# Side-chain changes in a minibinder for UPF0102 protein H0V76_00770

The target is UPF0102 protein H0V76_00770 from Acidobacteriota.

Target sequence: MLQELGISKQDSRPQRVSSSELGVKGEAMAAKRLEADGYRLVLSNFKVPIGRNTKGVQVTGEIDIVALDGETLCFVEVKTRRKRDFGGPLTAVDRRKQRQITRTARGYRQMFGVWAMPYRFDVVTVVLRKGEPAEIEIVKGFWSEQKFRKQRWSGDNAWSG

Starting binder sequence: MDWMKQKIEDVMRDFKDSGTEDLSLLEAEFDKLLPEIAEEEKPEAKSIMKNLIDYLEDFYENN

This is the structural model for those sequences.
């Protein structure tokens, strides 16, 4: 489709346009799969400023999907690729991205007043396959906030130091 | 899905996409939204809106 923008089909290389469209399509599929697995969707595409980089440029945190798994508040990252893309493991959410999502989740919990809710960081992987249904997997608790904040428990037990 | 929270997020997203940091404009948009929110949800909505404004105000002041 030259489509609504009229320029998206100007070449056969799907780099820039395909990446954006791939992400949107994958998020829609992830949302449907999460609902099918009993999650209740709360928000999509939550964005808030979380800091500035070393060059002073504002860094905006983003969470793809906020949902509930029972009483657990889930901050979901969606990873989408085509089957023929061979870059690393599907669950490779790099440490910088994990840190950004964790900081964004703290903002969410502050803004929405849900400090006491149990929460978790999930990843949904979406692999698009030509002529076949997409492979979608939910990885619950892919990382934890403990990685990026003061340890509330382990430090309190060692008062000898 | 939580309609009230999604509407508040939609307003915040439009504010951020506008490029302004004038929080009085965001407050005006929240004031426009409030009548659309169910009466029993208004106290929670106002609390969220206040928390959002406080968050952004602190961020812009400490950048």
């Amino acid at each position: 489709m030259l489509q609504e923008l009229g320029i998206s089909k100007q070449d056969s290389r799907p780099q820039r346009v395909s990446s954006s469209e791939l992400g949107v399509k994958g998020e829609a599929m992830a949302a449907k799969r999460l609902e099918a697995d009993g999650y209740r969707l709360v928000l999509s595409n939550f964005k808030v400023p979380i800091g500035r980089n070393t060059k002073g440029v504002q860094v905006t945190g983003e969470i793809d999907i906020v949902a509930l798994d029972g009483e657990t508040l889930c901050f979901v990252e969606v990873k989408t690729r085509r089957k023929r893309d061979f870059g690393g493991p599907l669950t490779a959410v790099d440490r910088r991205k994990q840190r950004q999502i964790t900081r964004t989740a703290r903002g969410y919990r502050q803004m929405f007043g849900v400090w006491a809710m149990p929460y978790r960081f999930d990843v949904v992987t979406v692999v698009l396959r030509k002529g076949e249904p997409a492979e979608i997997e939910i990885v619950k608790g892919f990382w934890s906030e403990q990685k990026f904040r003061k340890q509330r428990w382990s430090g309190d037990n060692a008062w000898s130091g | 899905m939580d309609w009230m929270k999604q509407k508040i997020e939609d307003v915040m997203r439009d504010f951020k996409d506008s490029g302004t940091e004038d929080l009085s404009l965001l407050e005006a948009e929240f004031d426009k939204l409030l009548p659309e929110i169910a009466e029993e949800e208004k106290p929670e909505a106002k609390s969220i809106m206040k928390n959002l404004i406080d968050y952004l105000e602190d961020f812009y002041e400490n950048n």

All structures and effects on binding described here come from computational prediction, not from laboratory measurement.

## 1. Y55L

Binder Y55, in helix 3, rests against target V48, Q110 and M111 and hydrogen-bonds to the P49 backbone. If we swap in Y55L, does the binder hold on any differently?

Yes, it is predicted to lose hold, so the starting design remains the parent. The candidate cannot be placed reliably on the target. Leucine probably lacks both the reach and the hydroxyl this site calls for.

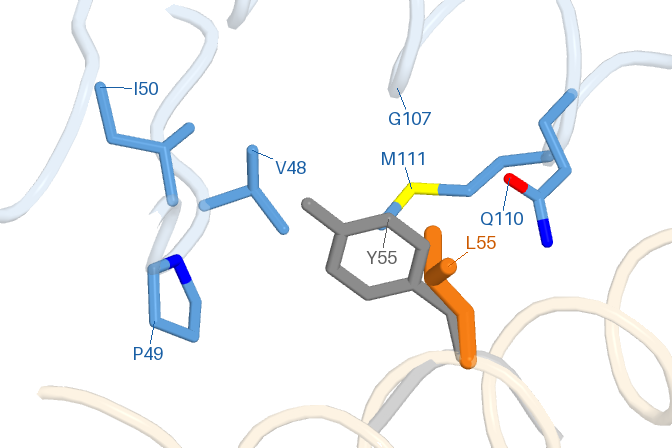
Y55L overlaid on the parent's pose, with the old side chain gray, the new one orange and target residues, including V48, P49 and M111, blue. Only one of the repeated predictions is pictured each time, with dashes for its possible hydrogen bonds; the discussion ignores those that don't recur across predictions.

## 2. N51Y

Binder N51, in helix 3, touches target M111 and hydrogen-bonds to its backbone. Does N51Y make the binder stickier?

No, it is predicted to be far less sticky. No dependable binding arrangement emerges, perhaps because a bulky ring cannot reproduce the small amide's close approach to the backbone.

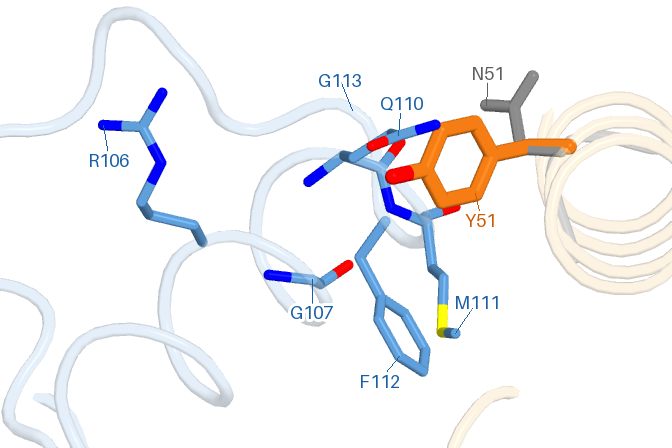
N51Y overlaid on the parent's pose, near target Q110, M111 and F112.

## 3. D2G

Binder D2, in the loop before helix 1, only grazes target L41 and V42. Does D2G lose or gain affinity relative to the parent?

It loses predicted affinity, and its placement becomes uncertain. Such faint contacts explain little, though glycine may make the loop too flexible.

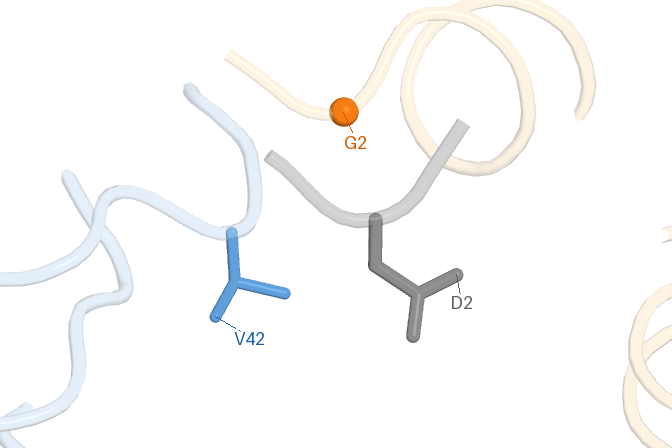
D2G beside target V42.

## 4. L52I

Binder L52, in helix 3, lies against target M111. Compared with the parent, does the L52I version have improved binding?

Yes, predicted binding improves greatly, and this candidate becomes the parent. I52 still meets M111, while binder K5 gains contact with target V42. Isoleucine branches closer to the backbone and may seat the helices better, although the contacts hardly explain so large a gain.

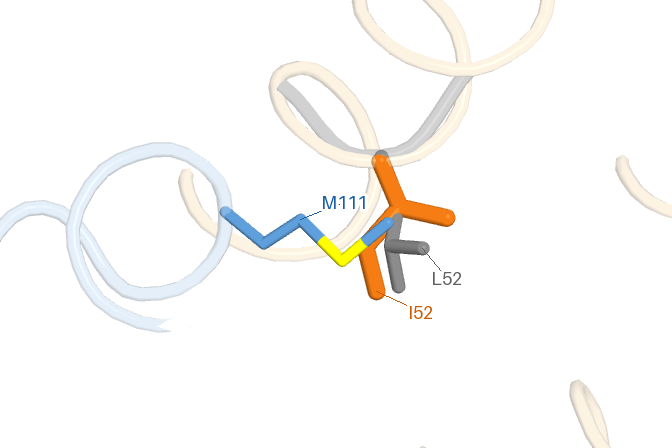
L52I beside target M111.

## 5. F59Y

Binder F59, in helix 3, covers target P49, G51 and Q58. Does F59Y tend to improve or spoil binding?

It seems to do neither in the prediction, so the parent stays. Y59 keeps those contacts and adds hydrogen bonds to Q58 and the G51 backbone, while binder N63 loses target R52. The new bonds may only repay the cost of taking the hydroxyl out of water.

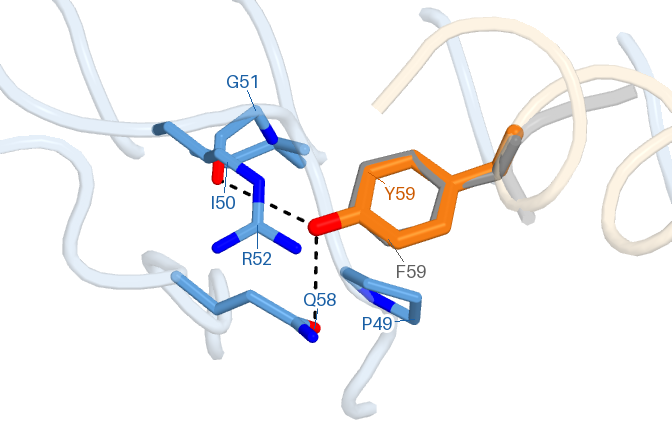
F59Y with target P49, G51, R52 and Q58.

## 6. D2W

In the current parent, binder D2 sits against target V42. If we swap in D2W, does the binder hold on any differently?

Yes, its modelled hold is much weaker. W2 reaches target V42 and L68, but the binder shifts. Its E9 gains target L43, while its M1, K5 and Q6 lose target L41, V42 and L43, respectively. Accommodating the large ring appears to displace the neighbours.

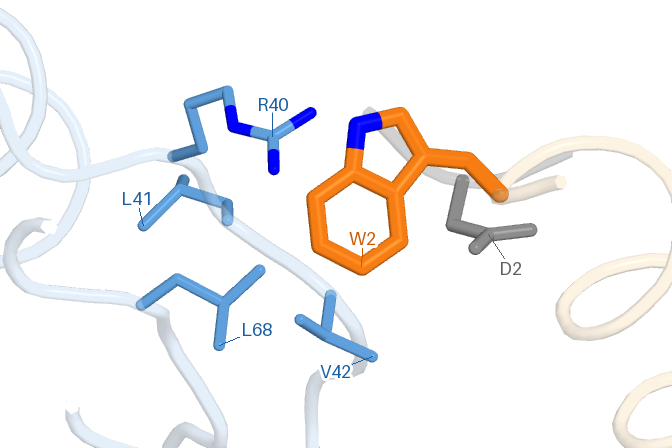
D2W with target R40, L41, V42 and L68.

## 7. D2L

D2L puts a smaller hydrophobic group in place of the same binder aspartate, which touches target V42. Does it make the binder stickier?

No, it is computed to be far less sticky. L2 finds no lasting partner. Binder Q6 and E9 lose their hydrogen bonds to the target backbone at S44 and K47, and E9 also leaves target F46. A new bond from the binder's F59 backbone to target Q58 apparently cannot offset this loosening of helix 1.

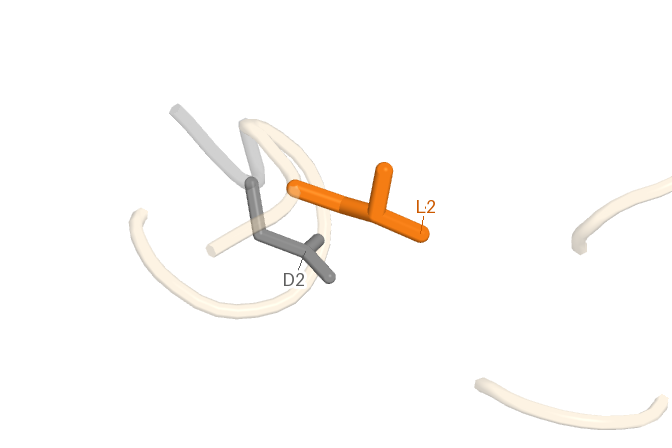
D2L with the parent overlaid on the new pose and no target residue close enough to show.

## 8. F59V

F59V removes the binder ring that spans target P49, G51 and Q58. Does the candidate lose or gain affinity?

It is predicted to lose affinity. V59 retains only P49, and binder E9 trades its bond to the target K47 backbone for contact with L43. Valine is probably too short to cover this stretch of strand.

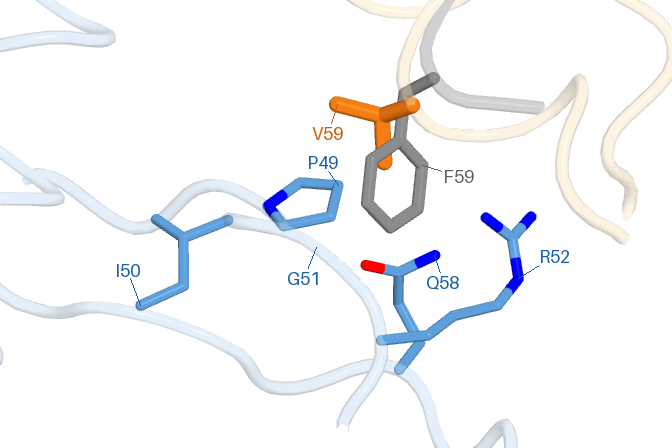
F59V with target P49, G51 and Q58.

## 9. L25V

Binder L25, in helix 2, has no consistent contact with the target. Does the L25V version bind better than the parent?

No, predicted binding is on a par, and the change is not kept. V25 also stays clear of the target, which probably explains the tolerance, although binder K5 loses target V42.

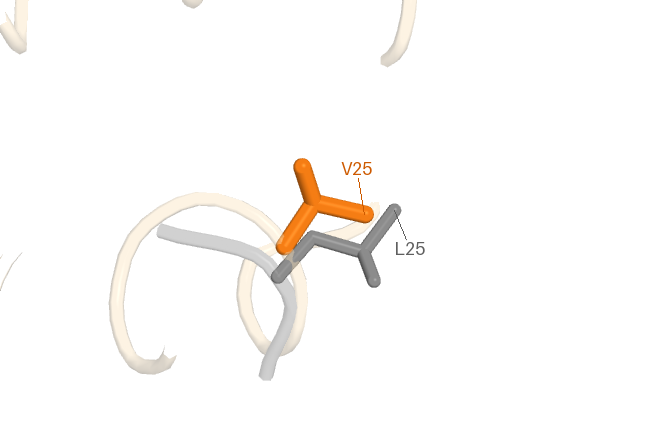
L25V, with no target residue near enough to draw.

## 10. D2S

D2S keeps a small polar side chain where binder D2 meets target V42. Does it tend to improve or spoil binding?

It spoils predicted binding badly. S2 only brushes target L41 and V42. Being small and polar seems insufficient, which suggests that aspartate's charge or precise shape helps organize the start of helix 1.

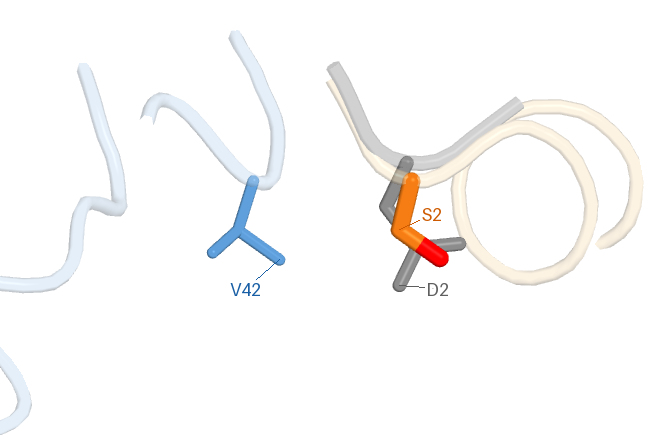
D2S beside target V42.

## 11. R13S

Binder R13, in helix 1, makes only glancing contact with target S44 and N45. If we swap in R13S, does the binder hold on any differently?

Yes, it is predicted to hold on better, and R13S joins L52I in the parent. S13 has no persistent target partner, so contacts do not explain the gain. Removing a long, charged side chain that does little at the interface may help.

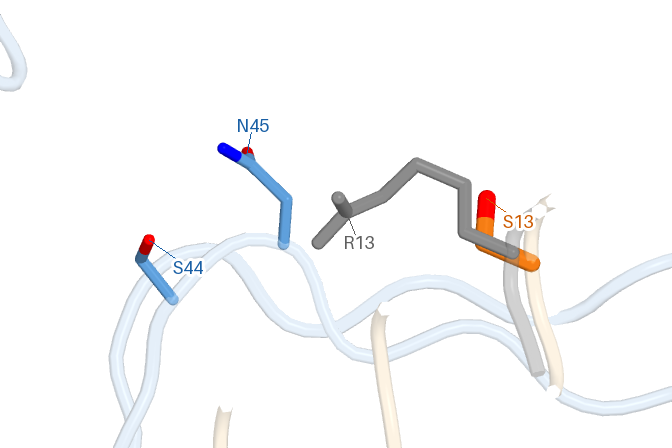
R13S near target S44 and N45.

## 12. M12L

Binder M12, in helix 1, bridges target F46 and M111. Does M12L make the binder stickier?

No, it is expected to be less sticky. L12 keeps M111 but loses F46. Methionine's longer, flexible chain is probably better at reaching both the target's strand and its helix.

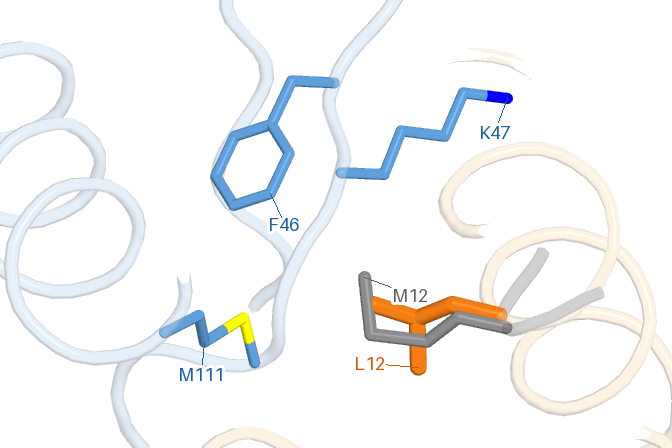
M12L with target F46, K47 and M111.

## 13. F59E

F59E introduces a charge where binder F59 lies across target P49, G51 and Q58. Does it lose or gain affinity relative to the parent?

It loses computed affinity. E59 touches P49 and hydrogen-bonds to the G51 backbone, but no longer packs against G51 or Q58. Together with the tyrosine and valine candidates, this suggests that a broad ring matters more here than a hydrogen bond.

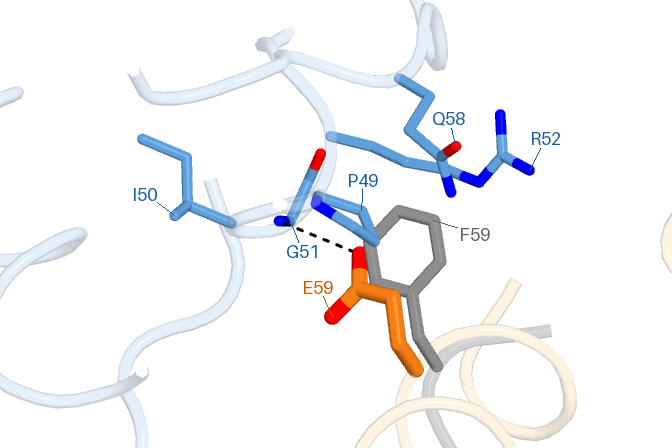
F59E with target P49, G51 and Q58.

## 14. Y55V

Binder Y55 now contacts target V48, G107, Q110 and M111 and bonds to the P49 backbone. Compared with the parent, does the Y55V version have improved binding?

No, predicted binding declines sharply, and no trustworthy placement is found. As with leucine, hydrophobic character alone seems unable to replace a long ring tipped with a hydroxyl.

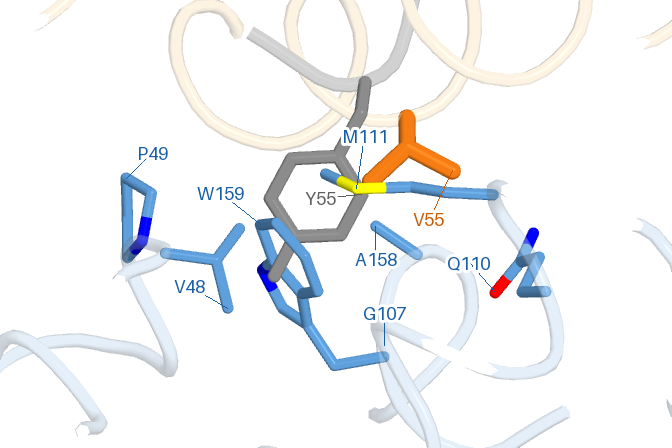
Y55V with target V48, P49, G107, Q110 and M111.

## 15. D2I

In this parent, binder D2 rests on target V42, and their backbones share a hydrogen bond. Does D2I tend to improve or spoil binding?

It is predicted to spoil binding severely. I2 contacts target L41 and V42, but the backbone bond disappears, as do those from binder M1 to target L41 and binder E9 to target K47. The added packing probably comes at the cost of alignment with the target strand.

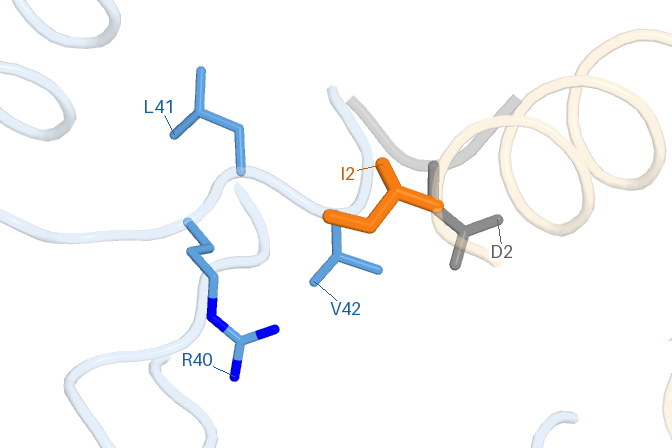
D2I with target R40, L41 and V42.

## 16. Q6R

Binder Q6, in helix 1, leans on target L43 and hydrogen-bonds to the S44 backbone. If we swap in Q6R, does the binder hold on any differently?

Not really; its predicted hold is about the same, and the parent keeps Q6. R6 makes both contacts, while binder E9 gains target L43 and binder M12 loses target F46. Either long hydrogen-bond donor seems adequate.

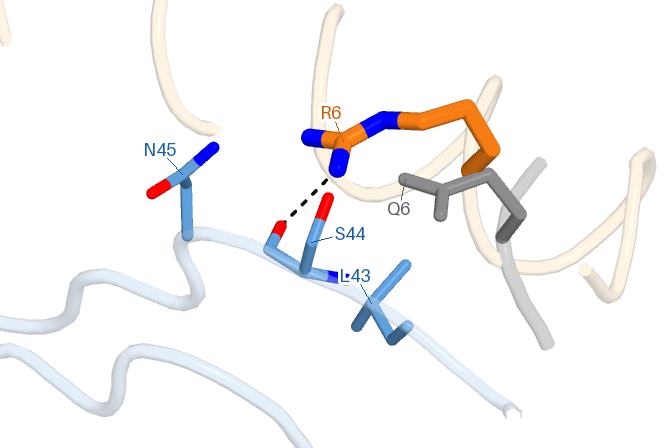
Q6R with target L43, S44 and N45.

## 17. E9K

Binder E9, in helix 1, touches target F46 and hydrogen-bonds to the K47 backbone. Does the charge reversal E9K make the binder stickier?

Yes, it is predicted to be stickier, and the change is kept. K9 lies along target L43, N45 and F46 and bonds to the S44 backbone instead, while binder K16 gains target P49. Lysine's long carbon chain likely adds packing as its amine reaches a backbone carbonyl.

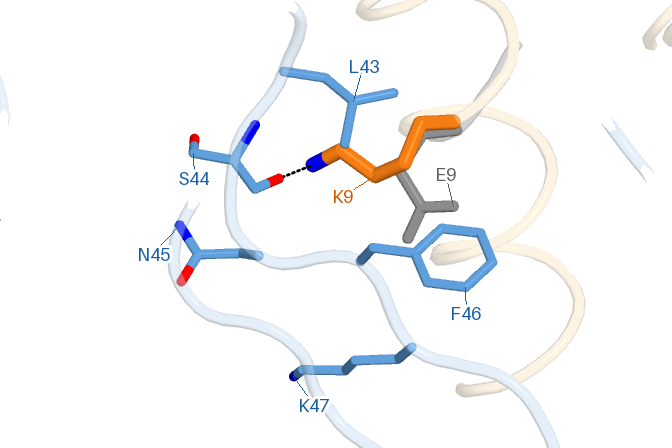
E9K with target L43, S44, N45, F46 and K47.

## What this target wants from a binder

The best design carries L52I, R13S and E9K, and its predicted binding is far better than that of the start.

Final binder sequence: MDWMKQKIKDVMSDFKDSGTEDLSLLEAEFDKLLPEIAEEEKPEAKSIMKNIIDYLEDFYENN

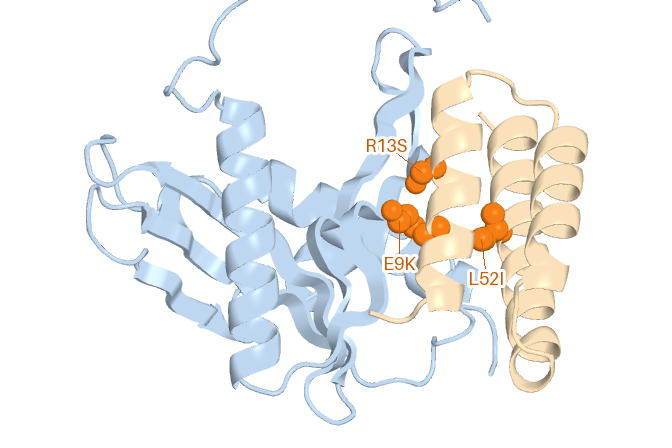
The whole final complex, with the target pale blue, the binder pale orange and the side chains changed by L52I, R13S and E9K as orange spheres.

The predictions favor a binder whose opening loop and helix 1 follow target L41 to F46, while helix 3 covers the surface around target P49, M111 and F112.

On binder helix 3, they favor asparagine at 51 for its bond to the target backbone, isoleucine at 52 against target M111, and tyrosine at 55 to link the target's strand and helix. Position 59 suits an aromatic ring, either phenylalanine or tyrosine. Toward the binder's N-terminus, they favor aspartate at 2, glutamine or arginine at 6, lysine at 9, methionine at 12, and serine over arginine at 13.

They disfavor aliphatic replacements for binder Y55, a bulky ring at 51, valine or glutamate at 59, and leucine at 12. Binder D2 also deserves caution: despite its modest contacts, every replacement tried lowers predicted binding, including those that touch more of the target.